User: The target is a type II toxin-antitoxin system death-on-curing family toxin from Weissella cibaria.

Target sequence: MSQVKYLTAAEVLHLNETAIATLGGGNAGVQSPRAFDVVITQPQQIVFGQEMYPTIWLKAAYMMQQIVKTPVFVDGSKRTAMLVVQTFLTANGYDPRQIFLKMYRRLRLK

Starting nanobody, numbered sequentially: QVQLQESGGGLVQAGGSLRLSCAASGHTSSIYIMGWFRQAPGKEREFVGAIHRIISSTSYADSVKDRFTISRDNAKNTVYLEMNNLKPEDTAVYYCAANTTLLGLFSSEDAYNYWGQGTQVTVSS

Computed backbone of the complex, before any changes:
């Protein structure tokens, strides 16, 4: 039971709805269905027997970048990205406060 | 701003079952995670399990896995701890806790902002 728990399309959309409700305005919903599918599926991709995103931190960083930099949702992209990442990490037993340190280390190695 | 009240504790024979409830009130829309902890006499408070409010995700301590189940009724702002096949070592005060930041390690009591008063569970042999 050490497998990563991934968020479903319905769960991620629910988090966008939550983000919009807390903003007090804007429209929930998917703007780009292709980009949305990529956010859901890409973190768990395996190519030639290797995970494309082999750590929980890389999976979280990918989802954050895609949601923020690509118009996945009509509104609330930044808050949605934060909720998605925090929910994903906590659902897998990780503390979201560590994500900035992990992402900083990865970016500096590029 | 969030108040939590546990109920359902009591005395039960080993092998029996008991269901605890935790009713939340106040700013309940701010709650992301509800956790259950317990403290036996002479021991430190330990994690029992937690449930996310938004997604279908639960987690349990190894010692209670397969015997305890956490569920929620969001309409009532209530979470439940169903305890089956109870053992004398499950004797403790059980606490409900709420996380309103979606930060921290949810198996750590430090992640929880609000706590109930606790309810006693006693399992006789």
């Amino acid at each position: 039971m050490s497998q990563v728990k991934y968020l479903t399309a319905a769960e991620v959309l629910h988090l966008n709805e939550t983000a919009i409700a807390t903003l007090g305005g804007g429209n929930a919903g998917v703007q780009s269905p292709r980009a949305f599918d990529v956010v859901i599926t890409q973190p768990q991709q395996i190519v030639f027997g290797q995970e494309m995103y082999p750590t929980i931190w890389l999976k979280a960083a990918y989802m954050m970048q895609q949601i923020v930099k690509t118009p996945v949702f009509v509104d609330g992209s930044k808050r949605t990205a934060m909720l998605v990442v925090q929910t994903f990490l906590t659902a897998n037993g990780y503390d979201p406060r560590q994500i900035f340190l992990k992402m900083y280390r990865r970016l500096r190695l590029k | 701003q969030v108040q939590l009240q546990e109920s359902g504790g009591g005395l039960v024979q080993a092998g029996g079952s008991l269901r605890l409830s935790c009713a939340a009130s106040g700013h309940t829309s701010s709650i992301y995670i509800m956790g259950w902890f317990r403290q036996a006499p002479g021991k430190e408070r330990e994690f029992v399990g937690a449930i996310h409010r938004i997604i279908s995700s639960t987690s349990y301590a190894d010692s209670v896995k397969d015997r305890f189940t956490i569920s929620r009724d969001n309409a009532k702002n209530t979470v439940y701890l169903e305890m089956n096949n109870l053992k004398p070592e499950d004797t403790a005060v059980y606490y409900c806790a709420a996380n309103t930041t979606l930060l921290g390690l949810f198996s750590s009591e430090d992640a929880y902002n609000y706590w109930g008063q606790g309810t006693q569970v006693t399992v006789s042999s």

Reply: All structures and binding effects here are predictions from modelling, not measurements.

User: The first design combines p.Ser56Gly in CDR2 with p.Leu102Arg in CDR3. Ser56 makes backbone hydrogen bonds with target Lys5 and Glu11, while Leu102 rests against target Gln86 and shares a backbone hydrogen bond with it. Would these changes disrupt predicted binding?

Reply: Yes, severely, and no reliable pose emerges. Glycine may loosen the loop, or arginine may bring charge where leucine packs, but their effects can't be separated. The starting design remains the current lead.

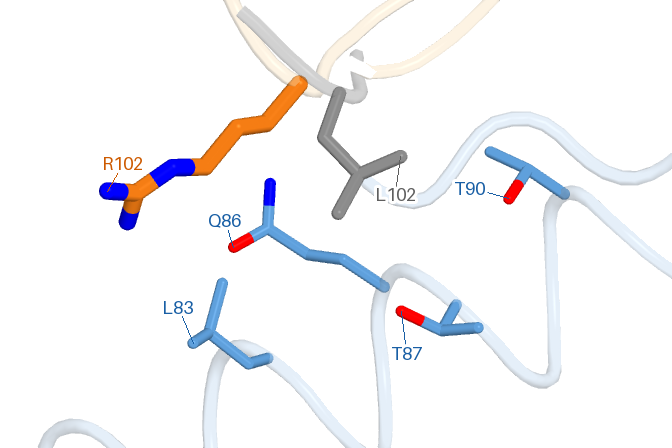
Binder p.Leu102Arg overlaid on the earlier pose near target Leu83, Gln86, Thr87 and Thr90, with the old side chain gray, the new one orange and target residues blue. Only one of the repeated predictions is pictured each time, with dashes for its possible hydrogen bonds; the discussion ignores those that don't recur across predictions.

User: True or false: p.Ser56Asn, at that same contact with target Lys5 and Glu11, would boost predicted affinity.

Reply: False; predicted affinity stays about level. Asn56 holds no consistent target contact, so serine's bonds may matter little in this setting. The change is not kept.

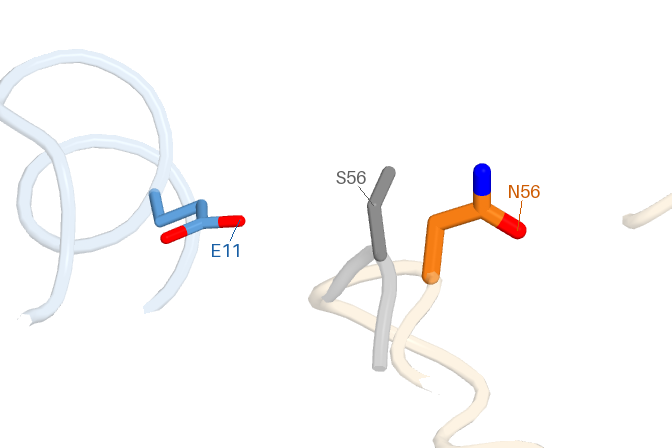
Binder p.Ser56Asn beside target Glu11.

User: In CDR2, Ile54 lies against target His14 and Leu15. Claim: the p.Ile54Gln design and the current lead bind about equally in the model. True or false?

Reply: False; the variant is predicted to bind better. Gln54 keeps both packing contacts and adds hydrogen bonds to target His14 and Thr18. Its longer reach along that helix probably helps. This becomes the current lead.

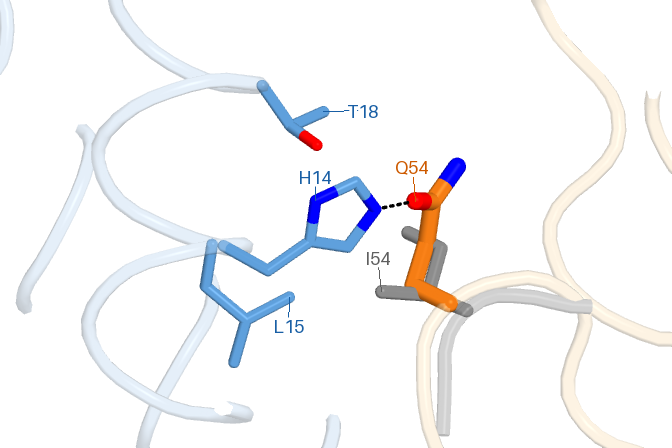
Binder p.Ile54Gln with target His14, Leu15 and Thr18.

User: Ile33 in CDR1 grazes target Thr90, and Ser57 in CDR2 brushes target Lys5 and Ala91. Would p.Ile33Tyr with p.Ser57Glu tighten or loosen the modelled grip?

Reply: Loosen it greatly, leaving the predicted placement uncertain. Glutamate near lysine sounds attractive, but both replacements add bulk where there may be little room. Neither is carried forward.

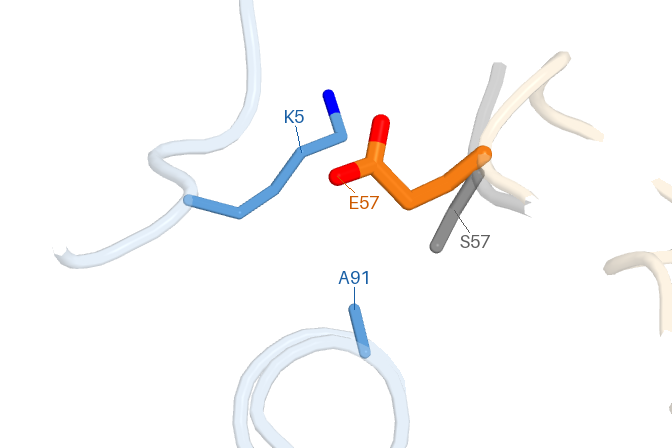
Binder p.Ser57Glu superimposed on the earlier pose, near target Lys5 and Ala91.

User: With Gln54 present, Ser56 has a backbone hydrogen bond to target Glu11. Does the binder bind better in the model with p.Ser56Asn now?

Reply: No, it is predicted to bind far worse, without a dependable pose. The same change is neutral in the starting design, so its effect may depend on the surrounding loop, though the contacts don't reveal how. Ser56 stays.

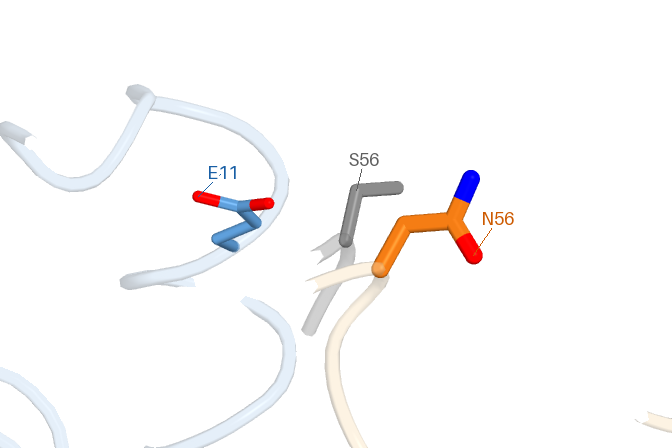
Binder p.Ser56Asn placed on the earlier pose beside target Glu11.

User: How's predicted binding affected by p.Ile33Phe alone, given that Ile33 only skims target Thr90?

Reply: Very negatively, and the model finds no convincing arrangement. This single change shows that a residue with little target contact can still matter. Isoleucine may support the binding loops in a way that a rigid ring cannot, so it stays.

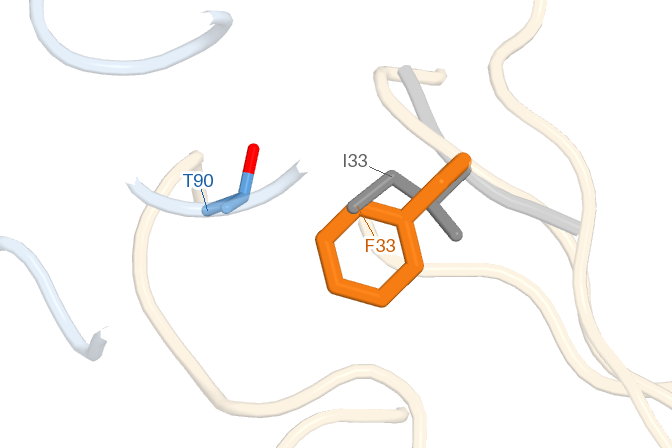
Binder p.Ile33Phe overlaid on the earlier pose near target Thr90.

User: In CDR3, Leu102 packs and bonds with target Gln86, and Gly104 makes a backbone hydrogen bond to target Asp95. Would p.Leu102Ser plus p.Gly104Tyr disrupt modelled binding?

Reply: Yes, predicted binding falls sharply and the pose becomes unreliable. Serine offers less packing surface, while tyrosine adds bulk and restricts the backbone. Either could be responsible, and both are dropped.

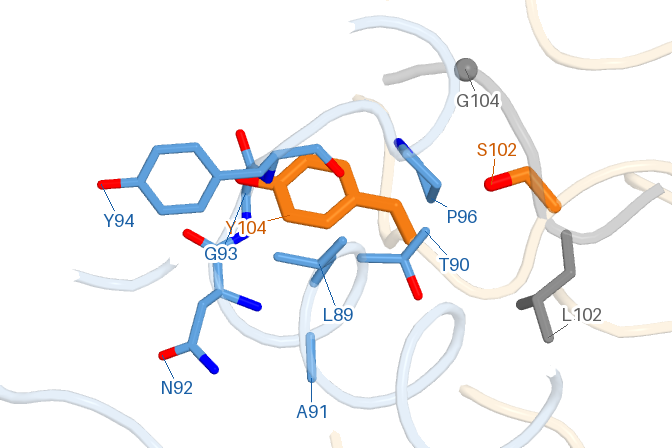
Binder p.Leu102Ser and p.Gly104Tyr laid onto the earlier pose, with target Thr90, Gly93, Tyr94 and Pro96.

User: Ile33 lightly touches target Thr90, and Leu102 sits against target Gln86. True or false: p.Ile33Leu with p.Leu102Phe would boost predicted affinity.

Reply: False; predicted affinity drops steeply, with no trustworthy pose. Both positions remain hydrophobic, which suggests that shape matters, although the loss can't be assigned to either one. The current lead stands.

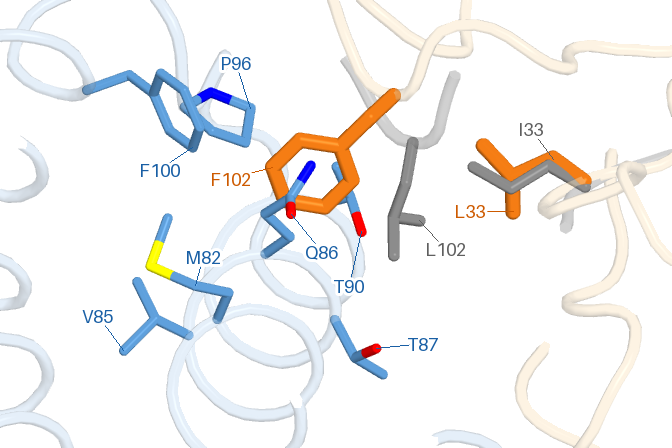
Binder p.Ile33Leu and p.Leu102Phe superimposed on the earlier pose, near target Gln86, Thr87, Thr90 and Pro96.

User: Ser56 bonds to target Glu11, and Leu103 in CDR3 nestles against target Pro96 and Arg97. Claim: a design with p.Ser56Pro and p.Leu103Arg matches the current lead in predicted binding. True or false?

Reply: False; it is predicted to bind much worse and has no settled placement. Proline lacks a backbone NH to donate, and arginine would put positive charge near target Arg97. Both are plausible causes, and neither change is kept.

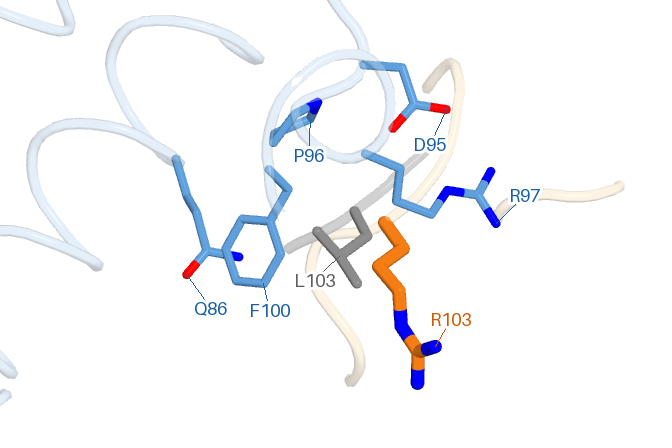
Binder p.Leu103Arg placed on the earlier pose near target Asp95, Pro96 and Arg97.

User: Ile55 in CDR2 packs against target Leu7, Glu11 and Thr87, and Phe106 in CDR3 against target Thr90 and Gly93. Would p.Ile55Asp with p.Phe106Tyr tighten or loosen the predicted grip?

Reply: Loosen it considerably in the model, which yields no clear pose. Aspartate would trade hydrophobic packing for a negative charge beside target Glu11, though tyrosine's hydroxyl could also contribute. The current lead is unchanged.

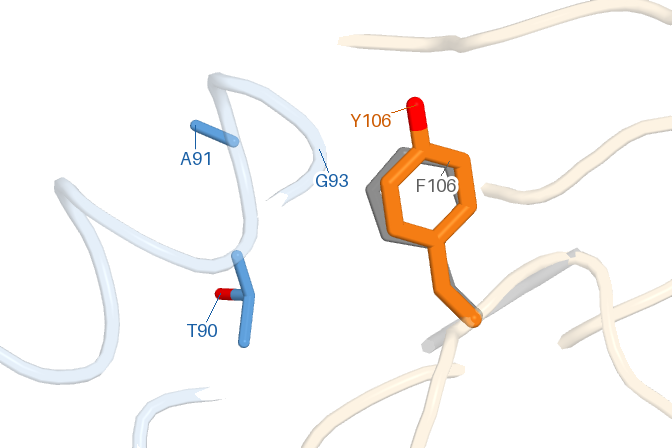
Binder p.Phe106Tyr overlaid on the earlier pose with target Thr90, Ala91 and Gly93.

User: Tyr32 in CDR1 leans on target Leu83. His52 in CDR2 packs against target Thr90 and Ala91 and hydrogen-bonds to Thr90. Is modelled binding better with p.Tyr32Phe and p.His52Phe?

Reply: Yes, it is predicted to be far better. Both phenylalanines keep their predecessors' packing, although the hydrogen bond disappears and binder Phe106 eases off target Gly93. Less polar rings probably suit the leucine, alanine and threonine methyl surfaces here. The credit belongs to the pair, and this design becomes the current lead.

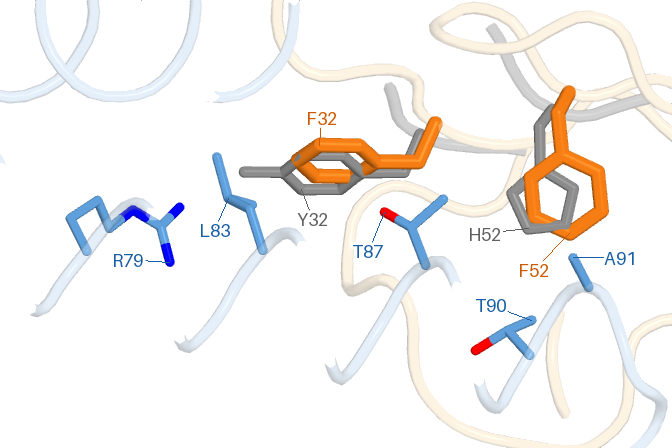
Binder p.Tyr32Phe and p.His52Phe with target Leu83, Thr87, Thr90 and Ala91.

User: Ser56 still has its backbone bond to target Glu11. How's predicted binding affected by p.Ser56Asn in this background?

Reply: It isn't, really. Asn56 keeps that bond, which needs no particular side chain. Asparagine is thus predicted to be neutral in two backgrounds and very harmful in another, for reasons the contacts leave unclear. Serine is retained.

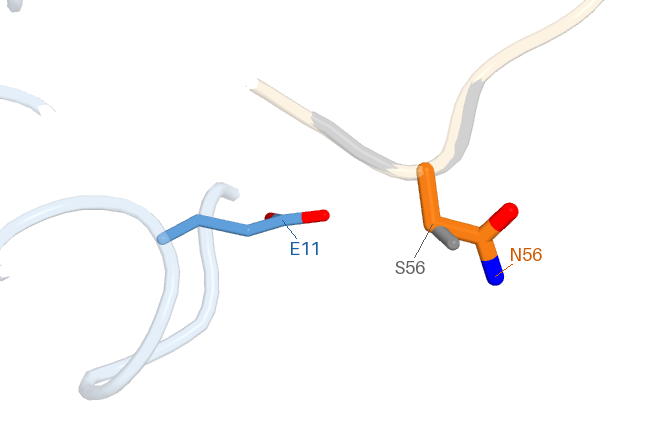
Binder p.Ser56Asn next to target Glu11.

User: Leu103 rests on target Pro96 and Arg97, while Phe106 now only brushes target Thr90, Ala91 and Gly93. Would p.Leu103Pro with p.Phe106Ser disrupt modelled binding?

Reply: Yes, predicted binding suffers badly, and no credible pose remains. Proline constrains the backbone and serine removes a large ring, so either might reshape CDR3. Both are discarded.

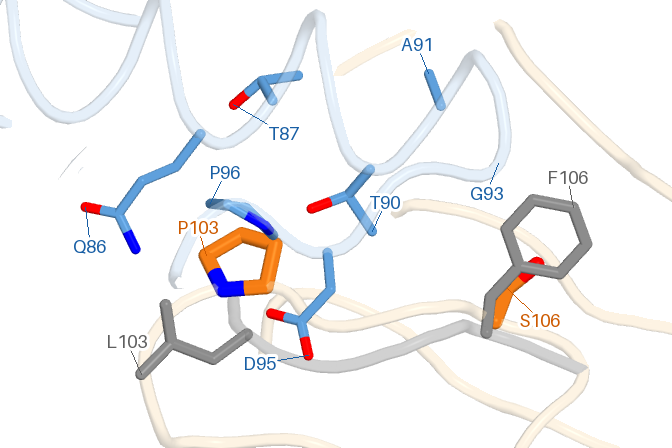
Binder p.Leu103Pro and p.Phe106Ser laid onto the earlier pose near target Thr90, Gly93, Asp95 and Pro96.

User: Gly104 hydrogen-bonds through the backbone to target Asp95. True or false: p.Gly104Tyr by itself would boost predicted affinity.

Reply: False; predicted affinity goes far down. Tyr104 meets target Arg97 but loses the Asp95 bond. Binder Leu102 leaves target Thr87 and binder Leu103 leaves target Pro96. New packing of binder Phe52 on target Thr87 and binder Leu105 on target Gly93 doesn't compensate. The added side chain seems to displace the loop, so glycine stays.

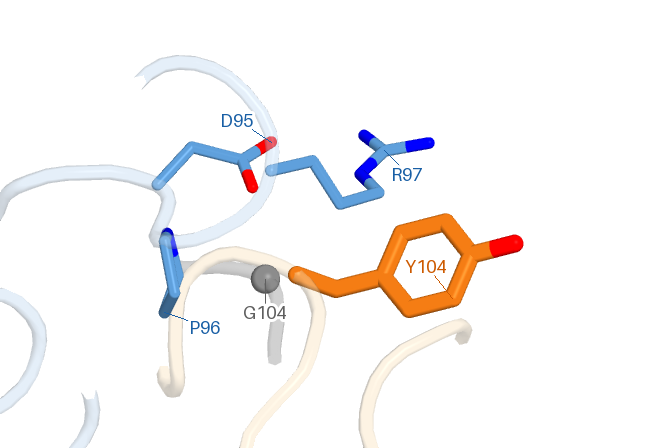
Binder p.Gly104Tyr with target Asp95, Pro96 and Arg97.

User: Leu102 packs against target Gln86 and Thr87, with its backbone bond to Gln86, and Leu105 in CDR3 lies on target Tyr94 and Asp95. Claim: p.Leu102Tyr plus p.Leu105Lys leaves predicted binding about equal. True or false?

Reply: False; the variant is predicted to bind far worse. Tyr102 keeps the bond but packs against target Leu83 instead, and Lys105 retains only Asp95. Binder Phe106 regains target Gly93, but binder Phe32 loses target Leu83, binder Thr101 loses its backbone bond to target Gln86, and binder Leu103 loses target Pro96. Tyrosine may crowd its neighbours, though lysine could share the blame. The current lead holds.

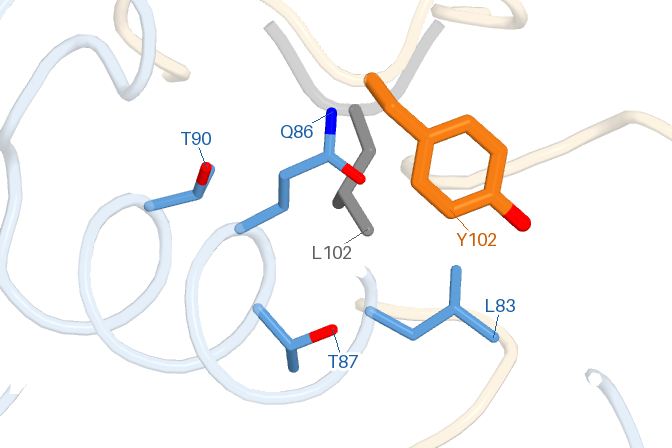
Binder p.Leu102Tyr among target Leu83, Gln86, Thr87 and Thr90.

User: Back at Gly104 and its bond to target Asp95, would p.Gly104Gln tighten or loosen the modelled grip?

Reply: The prediction is a much looser grip. Like tyrosine, glutamine touches target Arg97 and forfeits the Asp95 bond. Binder Leu103 again leaves target Pro96, despite gaining a backbone bond to Arg97, and binder Phe52 again picks up target Thr87. Such similar results from different side chains suggest that the loop needs glycine's small size or backbone freedom. Gly104 remains.

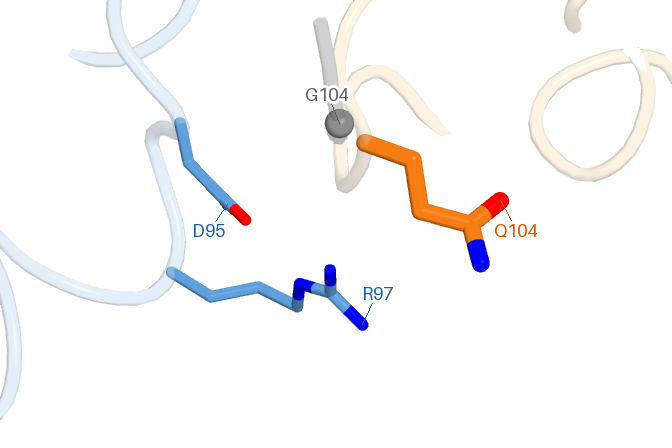
Binder p.Gly104Gln beside target Asp95 and Arg97.

User: Gln54 hydrogen-bonds to target His14 and Thr18 and packs against His14 and Leu15, while Leu105 contacts target Tyr94 and Asp95. Is predicted binding better with p.Gln54Leu and p.Leu105Val?

Reply: Yes, predicted binding improves. Leu54 gives up the hydrogen bonds but packs against target His14, Leu15 and Thr18. Val105 only grazes target Gly93 and Asp95, and binder Phe106 settles back onto Gly93. Both glutamine and leucine reach Thr18, so coverage may matter more than polarity, although valine's share is unknown. Both changes are kept.

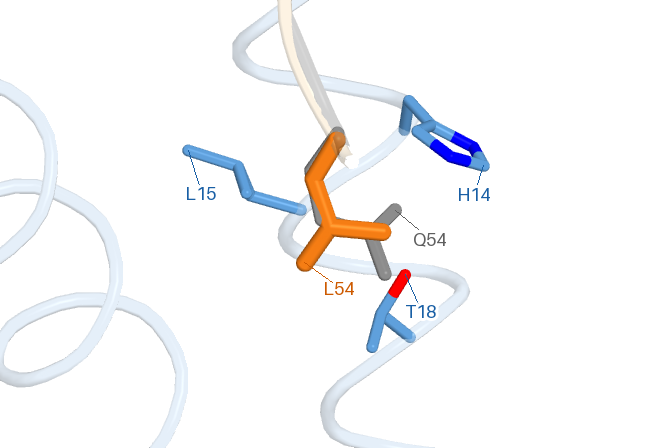
Binder p.Gln54Leu with target His14, Leu15 and Thr18.

User: Which design is best overall, and what does this target want from a binder?

Reply: That last design, carrying p.Tyr32Phe, p.His52Phe, p.Ile54Leu and p.Leu105Val. It is predicted to bind far better than the start, with a confidently modelled interface.

Final sequence: QVQLQESGGGLVQAGGSLRLSCAASGHTSSIFIMGWFRQAPGKEREFVGAIFRLISSTSYADSVKDRFTISRDNAKNTVYLEMNNLKPEDTAVYYCAANTTLLGVFSSEDAYNYWGQGTQVTVSS

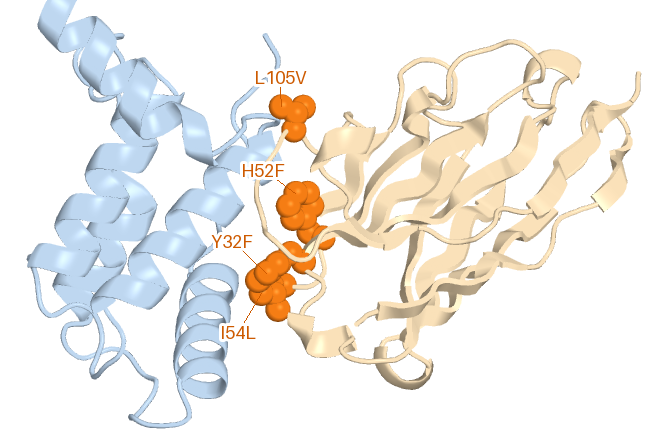
The whole final complex, with the target pale blue, the binder pale orange and side chains that differ from the start as orange spheres.

The predictions favor mostly nonpolar side chains against the target's helices: binder Phe32 on target Leu83, Phe52 on target Thr90 and Ala91, and Ile55 on target Leu7, Glu11 and Thr87. Binder position 54 appears to benefit from spanning target His14, Leu15 and Thr18, as leucine and glutamine do. Nearby, binder Ser56 hydrogen-bonds to target Glu11, and binder Thr58 and Ser59 to target Lys5.

In CDR3, the predictions favor preserving the backbone bonds from Thr101 and Leu102 to target Gln86, and from Gly104 to target Asp95. Leucines fit at 102, against target Gln86, Thr87 and Thr90, and at 103, against target Pro96 and Arg97, while binder Phe106 covers target Gly93.

The clearest things to avoid in the binder are a bulky side chain at 104 and phenylalanine at 33. Asparagine at 56 brings risk without predicted gain. Replacing Leu102 or Leu103, adding charge at 55, 57 or 105, and altering Phe106 also look unfavorable in the predictions, though that evidence comes only from paired changes.